# Reshaping a minibinder for a Verrucomicrobiota response regulator

We start with a 63-residue minibinder that lays two helices across its target, a response regulator from Verrucomicrobiota. All structures and outcomes here come from computation, and none from experiment.

Target: MRVLVADDDRDMAAALADCVQACGHEVVDTVTSGGLAVIQSFARHAPDAVLLDILMPRCNGLTVCHALLSRAPKTRVIFISGSVDRVHPFVESCGSVACLSKPVSLIELRAALDAPAE

Starting binder: NIEELLDKMFERYMKKYEILKEKGDEEKIEKLLAKAKRHSKRQAKKWLAYVENGEPLEFDFDD

A model of the two together, with the target as the first chain:
Amino acid sequence: MRVLVADDDRDMAAALADCVQACGHEVVDTVTSGGLAVIQSFARHAPDAVLLDILMPRCNGLTVCHALLSRAPKTRVIFISGSVDRVHPFVESCGSVACLSKPVSLIELRAALDAPAE
Amino acid sequence: NIEELLDKMFERYMKKYEILKEKGDEEKIEKLLAKAKRHSKRQAKKWLAYVENGEPLEFDFDD
């Protein structure tokens, strides 16, 4: 799959990109600058999946997720959070999306990226 | 600074959820989650209009 990575921590974004590549997928962009930049990169690259830190400053991951899915409802959105229990009830409003806990394991990321589409 | 205002609103939703969860008030929890969804979908339309059409970016407070 072609994957967009969004995390404001440049080292974390690079690490996630390496993990995506290790899973056998392509990273089309890494976005560290906010939610509007995520939407702009999505429009430019049309990725199959987005790996999104929901609490990234200036991102508002819920708003971003709804924006992406309204344009491309088959896009796989995978949320990354250090506070999964706090964000999970809100994430469900976006439908059947995955939410992974930081630190992200390669096994969990591969499972999320390789899960069959419905 | 609009994005920062949205961050503060989402944090307020999460804090309210935690309080209601401790009280076990499932009806108010359901209403809170529905409100957050509506607000996020409304803001998503405005952000898309900005990115796609160059329309002014507006912050829409949930009244």
């Amino acid at each position: 799959m072609r994957v967009l990575v969004a995390d404001d921590d440049r080292d974390m974004a690079a690490a996630l990109a390496d993990c995506v590549q290790a899973c056998g997928h392509e990273v089309v962009d890494t976005v560290t600058s906010g939610g509007l930049a995520v939407i702009q990169s999505f429009a430019r690259h049309a990725p199959d999946a987005v790996l999104l830190d929901i609490l990234m400053p200036r991102c508002n991951g819920l708003t971003v997720c709804h924006a992406l899915l309204s344009r491309a409802p088959k896009t796989r959105v995978i949320f990354i959070s250090g506070s999964v229990d706090r964000v999970h009830p809100f994430v469900e409003s976006c439908g059947s999306v995955a939410c992974l806990s930081k630190p992200v394991s390669l096994i969990e990321l591969r499972a999320a990226l390789d899960a069959p589409a419905e | 600074n609009i994005e920062e205002l949205l961050d503060k609103m989402f944090e307020r939703y999460m804090k309210k959820y935690e309080i209601l969860k401790e009280k076990g008030d499932e009806e108010k929890i359901e209403k809170l989650l529905a409100k957050a969804k509506r607000h996020s979908k409304r803001q998503a339309k405005k952000w898309l209009a900005y990115v796609e059409n160059g329309e002014p970016l507006e912050f829409d407070f949930d009244d």

The binder's first helix runs along target Leu55, Arg58, Arg86 and Phe90. Its second passes from Phe90 over target Thr63 and Ala67 toward Leu36 and Ile39. Each design modifies the best so far, the parent sequence. Replaced residues are always the binder's, and the partners they touch are the target's.

## Design 1

We change Leu6 to His and Leu48 to Met. Leu6 grazes Asn60, while Leu48 rests against Ala67 and Arg71. Predicted binding is essentially unchanged, so the parent stays. His6 makes a backbone hydrogen bond to Asn60 and Met48 adds Ile39, but binder Glu11 loses its salt bridge to Arg86, perhaps offsetting those gains.

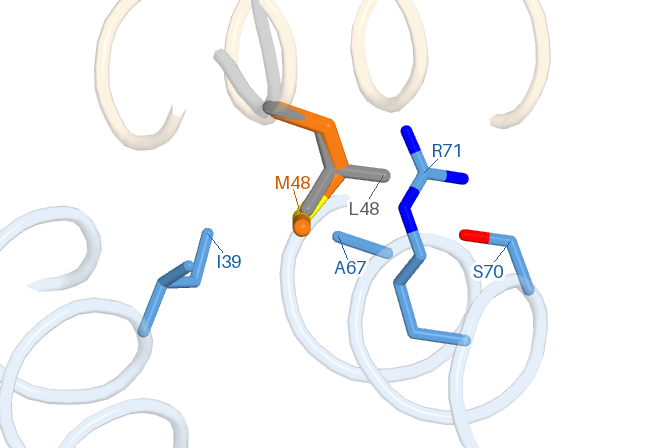
Leu48 (gray) to Met (orange), with target Ile39, Ala67 and Arg71 in blue. These views use one predicted model apiece and draw its polar contacts as dashes; the text goes by what most predictions agree on, which may be fewer bonds.

## Design 2

Next come Lys37 to Gln, beside Ser93, and Ala44 to His, against Thr63, His66 and Ala67. The design badly underperforms in silico. No reliable pose emerges, possibly because a ring cannot fit where alanine's methyl group sits.

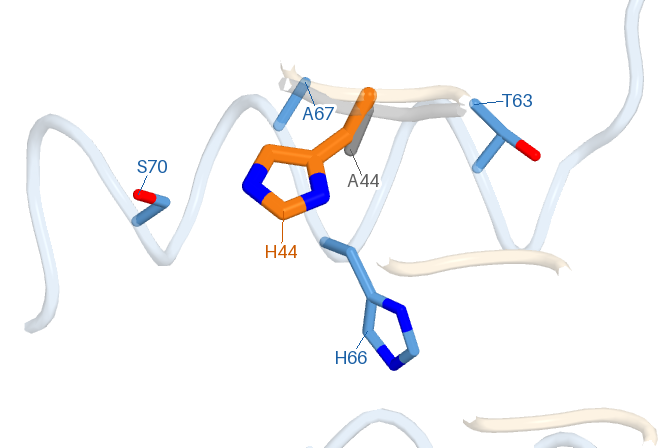
Ala44 to His, with target Thr63, His66 and Ala67.

## Design 3

Here we have Met14 to Val, Lys37 to Arg, Tyr50 to Phe and Glu52 to Gln. Met14 touches Leu55, Arg86 and Phe90; the others meet Ser93, Leu36 and Arg71, respectively. Predicted binding is reduced. The shorter Val14 misses Leu55, and the salt bridges to target Arg71 and Arg86 from binder positions 52 and 11 disappear. Any of these losses could contribute.

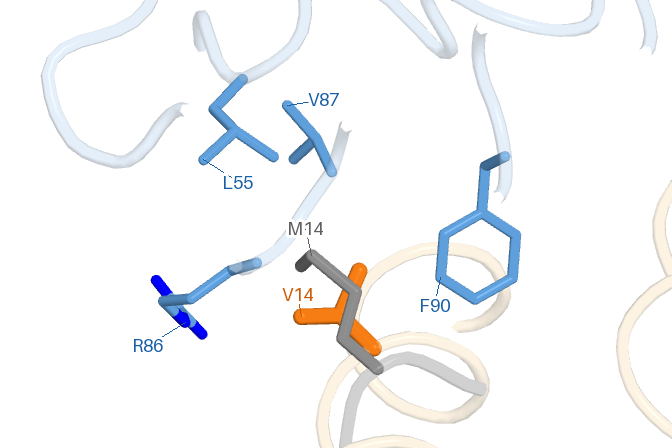
Met14 to Val, with target Leu55, Arg86 and Phe90.

## Design 4

Leu33 to Tyr alters a contact with Pro89 and Phe90, and Glu52 to Ala replaces Arg71's salt-bridge partner. This is a far poorer predicted binder. It cannot be placed confidently; crowding by tyrosine or the missing charge may be responsible.

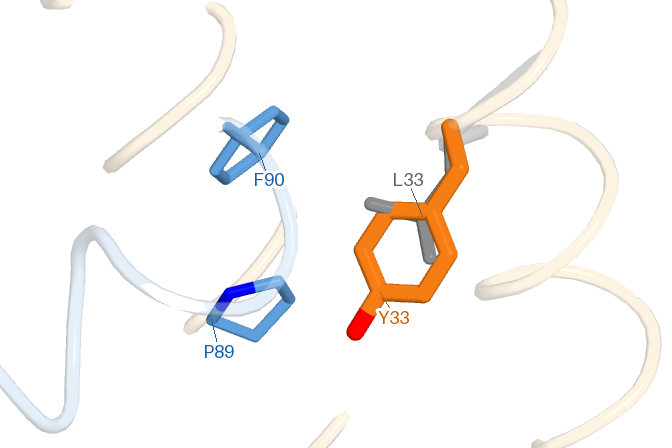
Leu33 to Tyr, with target Pro89 and Phe90.

## Design 5

Now take Lys37 to Gln, Ala44 to Val and Val51 to His. Lys37 touches Ser93, Ala44 the helix around His66, and Val51 both Ile39 and Gln40. The combination is predicted to be severely damaging. Without a dependable pose, we can only suspect that even valine crowds position 44.

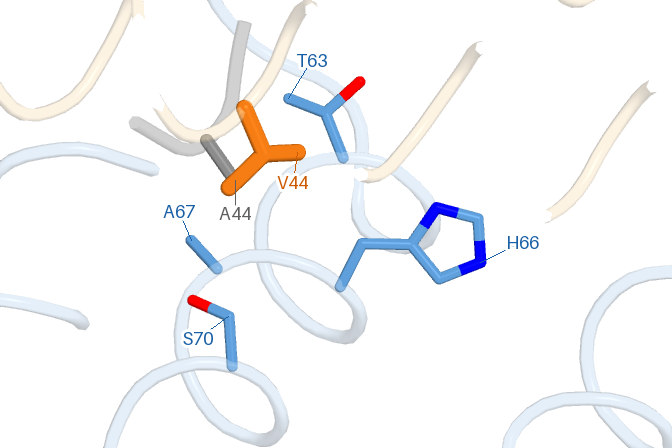
Ala44 to Val, with target Thr63, His66 and Ala67.

## Design 6

Tyr17 to His and Ala36 to Ser change two neighbours of target Phe90, with Tyr17 also touching Pro89. Predicted binding is improved, and this becomes the parent sequence. Both new residues keep the same partners, so the contacts do not explain the gain.

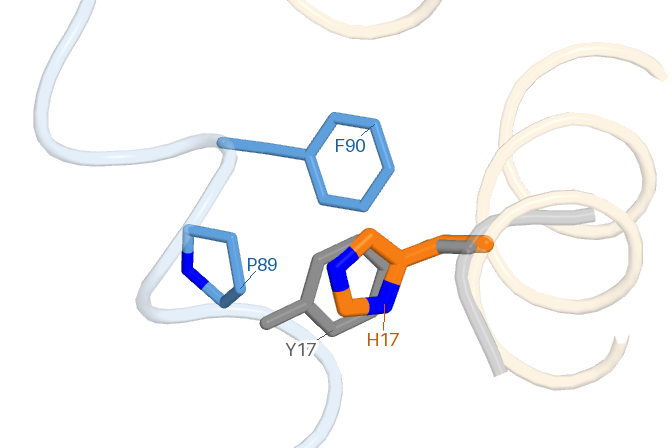
Tyr17 to His, with target Pro89 and Phe90.

## Design 7

We change Asp7 to Ser, Tyr13 to Phe, His39 to Phe and Gln43 to Asn. Asp7 touches Pro57 and hydrogen-bonds to Arg58's backbone, Tyr13 meets Phe90, Gln43 meets Thr63, and His39 has no steady partner. The design outperforms its parent in silico, and all four replacements carry forward. Ser7 forms a backbone-to-backbone hydrogen bond with Cys59, while binder Phe10 gains Asn60 and binder Ser40 gains Thr63. The helices may be settling more snugly.

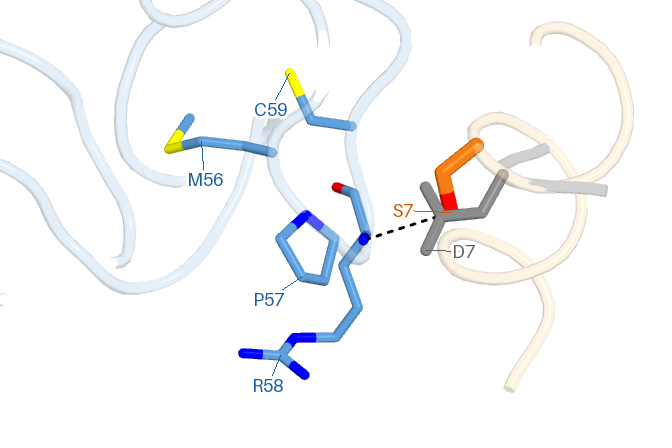
Asp7 to Ser, with target Pro57, Arg58 and Cys59.

## Design 8

Consider Glu11 to Asp, Leu32 to Glu and Ser40 to Pro. Glu11 pairs with Arg86, Leu32 lacks a lasting contact, and Ser40 lies against Leu62 and Thr63. Predicted binding is sharply reduced, with no convincing pose. Proline interrupts helical hydrogen bonding, making it a plausible cause.

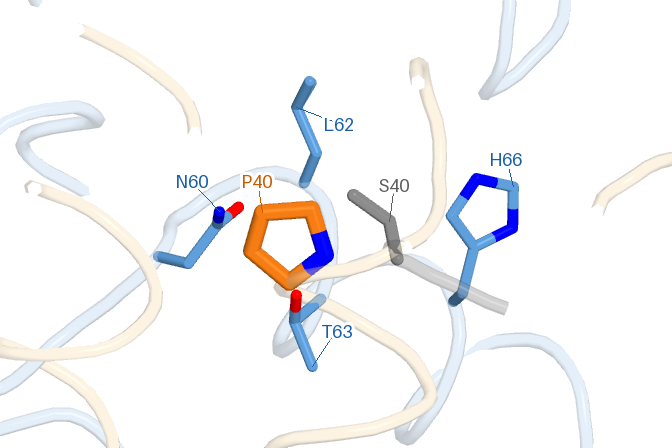
Ser40 to Pro, laid onto the parent's pose, with target Leu62 and Thr63.

## Design 9

The replacements are Leu6 to Tyr, Lys15 to Met and Lys37 to Ile. Leu6 has a backbone hydrogen bond to Asn60, Lys15 brushes Arg86, and Lys37 meets Ser93. We get a much poorer predicted binder. Positions 6 and 37 keep their partners, but binder Ser7 trades its bond with Cys59 for one with Met56, Glu4 loses Arg58, and Phe10 loses Asn60. A shift along this target loop may outweigh a new bond from binder Glu3 to Leu36.

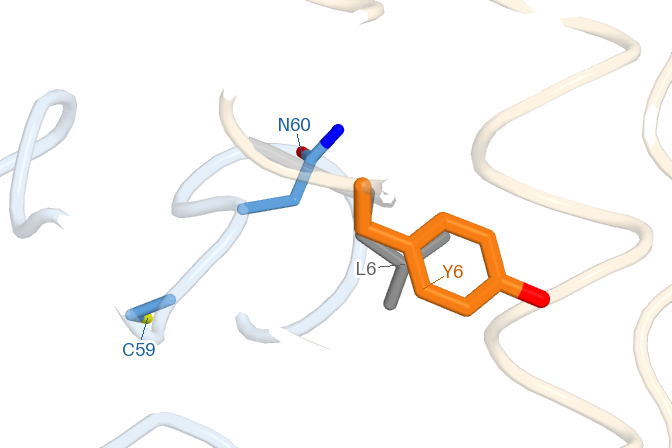
Leu6 to Tyr, with target Cys59 and Asn60.

## Design 10

We change Glu18 to Asp, Asn43 to Pro and Val51 to Glu. Glu18 pairs with Arg86, Asn43 skims Thr63, and Val51 rests on Ile39 and Gln40. In silico, this underperforms by a wide margin. Its placement is uncertain; both a proline within the helix and a charge beside hydrophobic Ile39 could hurt.

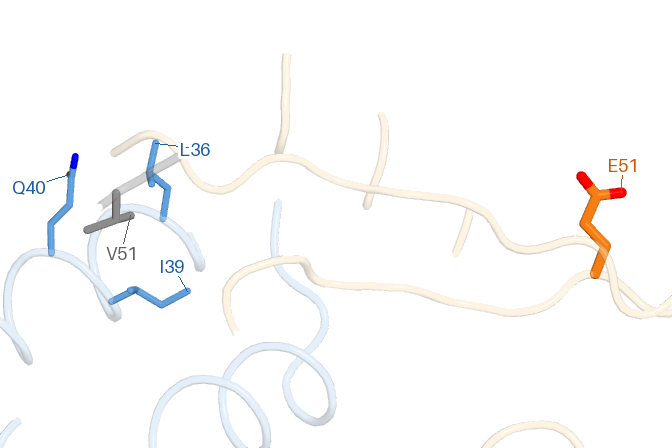
Val51 to Glu, laid onto the parent's pose, with target Ile39 and Gln40.

## Design 11

Ile2 to Pro and Lys28 to Gly affect residues without steady partners, whereas Trp47 to Ala removes a ring touching Gly35, Leu36, Ile39, Thr63 and Val64. The set is predicted to be advantageous and becomes the parent sequence. Ala47 only grazes the target, and binder residues 6 and 7 lose their backbone hydrogen bonds to it. However, binder Glu3 now bonds to the backbones of Gly35 and Leu36, and binder Leu57 reaches Leu36. Removing the bulky ring may let them approach.

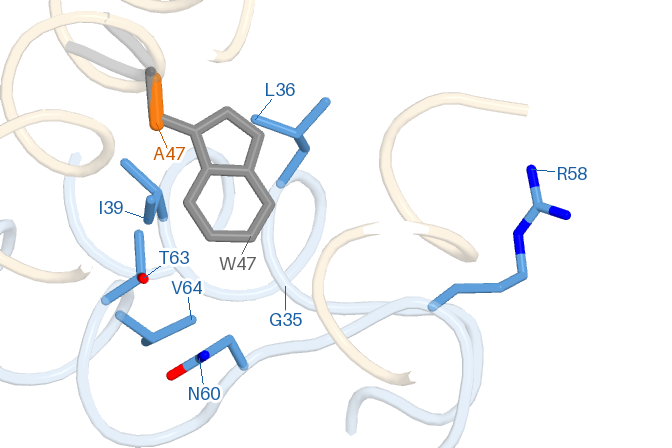
Trp47 to Ala, with target Gly35, Leu36, Ile39 and Thr63.

## Design 12

Ala44 to Arg comes with Leu48 to Met. Both original residues touch Ala67, with Ala44 also against Thr63 and His66, and Leu48 against Arg71. Predicted binding is greatly reduced, and no trustworthy pose appears. Since Met48 is tolerated in design 1, the long arginine is the likelier problem.

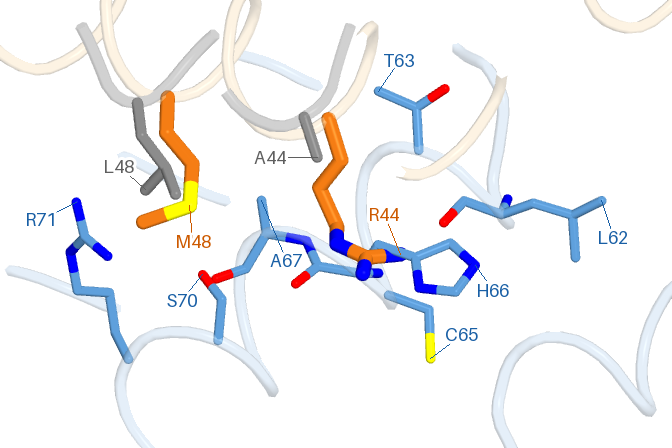
Ala44 to Arg and Leu48 to Met, laid onto the parent's pose, with target His66, Ala67 and Arg71.

## Design 13

Now we have Phe10 to Gln, Met14 to Glu and Leu48 to Val. Phe10 touches Ile54, Leu55, Asn60, Leu62 and Phe90; Met14 meets Leu55, Arg86 and Phe90; Leu48 meets Ala67 and Arg71. The changes are predicted to be highly damaging. Val48 keeps its partners, but Gln10 retains only Leu55 and Glu14 only Phe90. Polar side chains probably cover this hydrophobic patch poorly.

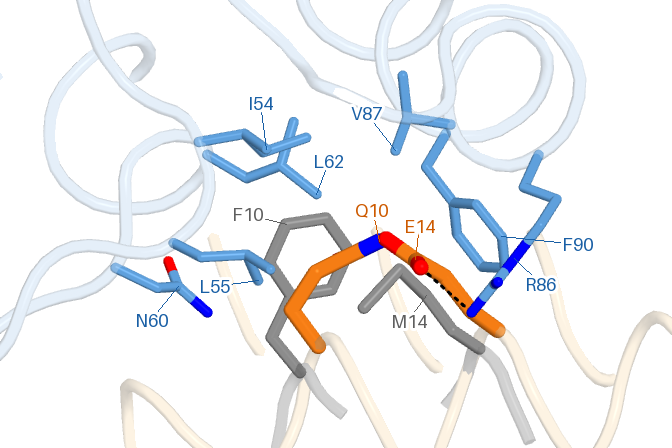
Phe10 to Gln and Met14 to Glu, with target Leu55, Leu62 and Phe90.

## Design 14

We change Leu6 to Ala beside Asn60, Leu33 to Phe against Pro89 and Phe90, and Ala44 to Val against Thr63, His66 and Ala67. The result is a far poorer predicted binder, lacking a reliable pose. Extra bulk at 44, 33 or both may hold the helix away.

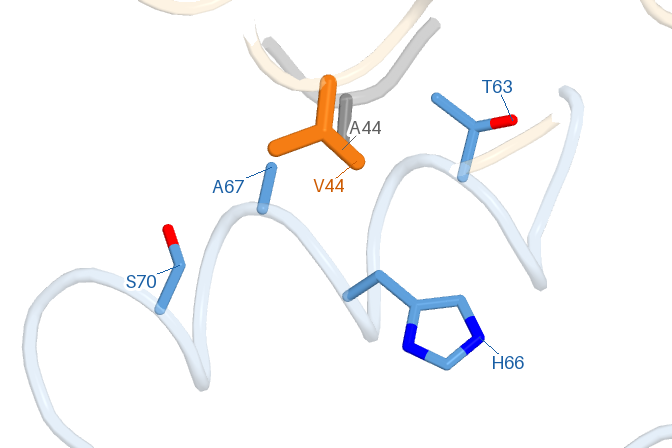
Ala44 to Val, with target Thr63, His66 and Ala67.

## Design 15

Take Ser7 to Ala, Phe13 to Ala and Glu18 to Leu. Ser7 brushes Met56, Arg58 and Cys59, Phe13 touches Phe90, and Glu18 forms a salt bridge with Arg86. Predicted binding is improved, and all three carry forward. Ala7 still skims the loop, Ala13 keeps Phe90, and Leu18 has no steady partner. Binder Leu6 regains its bond to Asn60 and Phe10 reaches Val87, suggesting that the first helix seats closer.

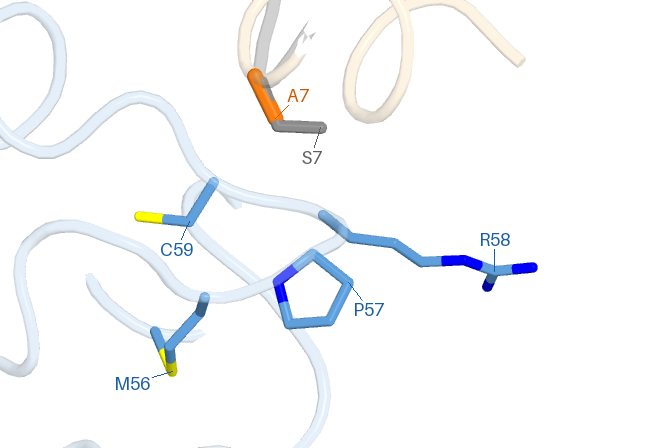
Ser7 to Ala, with target Met56, Pro57 and Cys59.

## Design 16

Here we change Leu33 to Ser, Lys37 to Leu, Leu48 to Asp and Leu57 to Val. Leu33 touches Pro89 and Phe90, Lys37 meets Ser93, Leu48 meets Ala67 and Arg71, and Leu57 meets Leu36. The design heavily underperforms in silico. It has no clear placement, perhaps because too much hydrophobic packing disappears together.

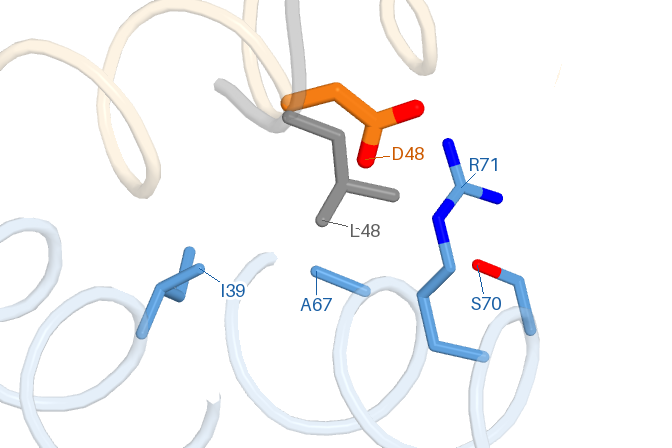
Leu48 to Asp, laid onto the parent's pose, with target Ala67 and Arg71.

## What this target wants

Design 15 is the best overall, and a far better predicted binder than the start.

Its sequence: NPEELLAKMFERAMKKHLILKEKGDEEGIEKLLAKSKRFSKRNAKKALAYVENGEPLEFDFDD

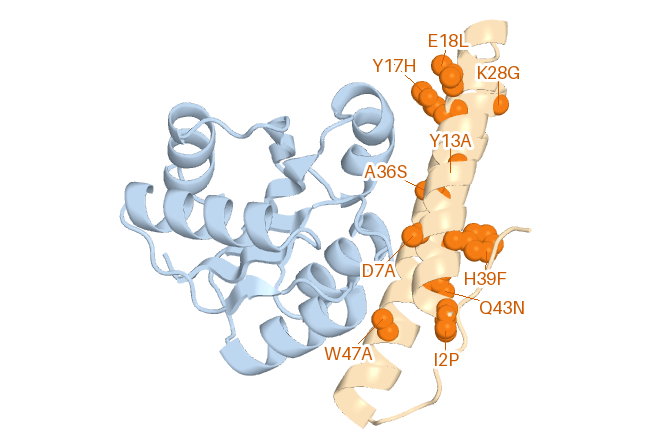
The final complex, with the target pale blue, the binder pale orange and side chains differing from the start as orange spheres.

Because replacements come in groups, lessons about single positions are inferences. The predictions favor hydrophobic Phe10 and Met14 over target Leu55 and Phe90, with binder Leu33 and His17 against Pro89 and Phe90. They also favor tiny Ala44 against the target helix, followed by nonpolar residues at binder positions 48 and 51. Around this core, binder Glu4, Glu11 and Glu52 pair with target Arg58, Arg86 and Arg71, while Glu3 hydrogen-bonds to the target's backbone.

Large rings appear dispensable at binder positions 13 and 47, where the best design carries alanine. The predictions favor avoiding bulk at 44, aromatic rings at 33, prolines in the middle of the second helix, and polar or charged replacements on the hydrophobic contact face.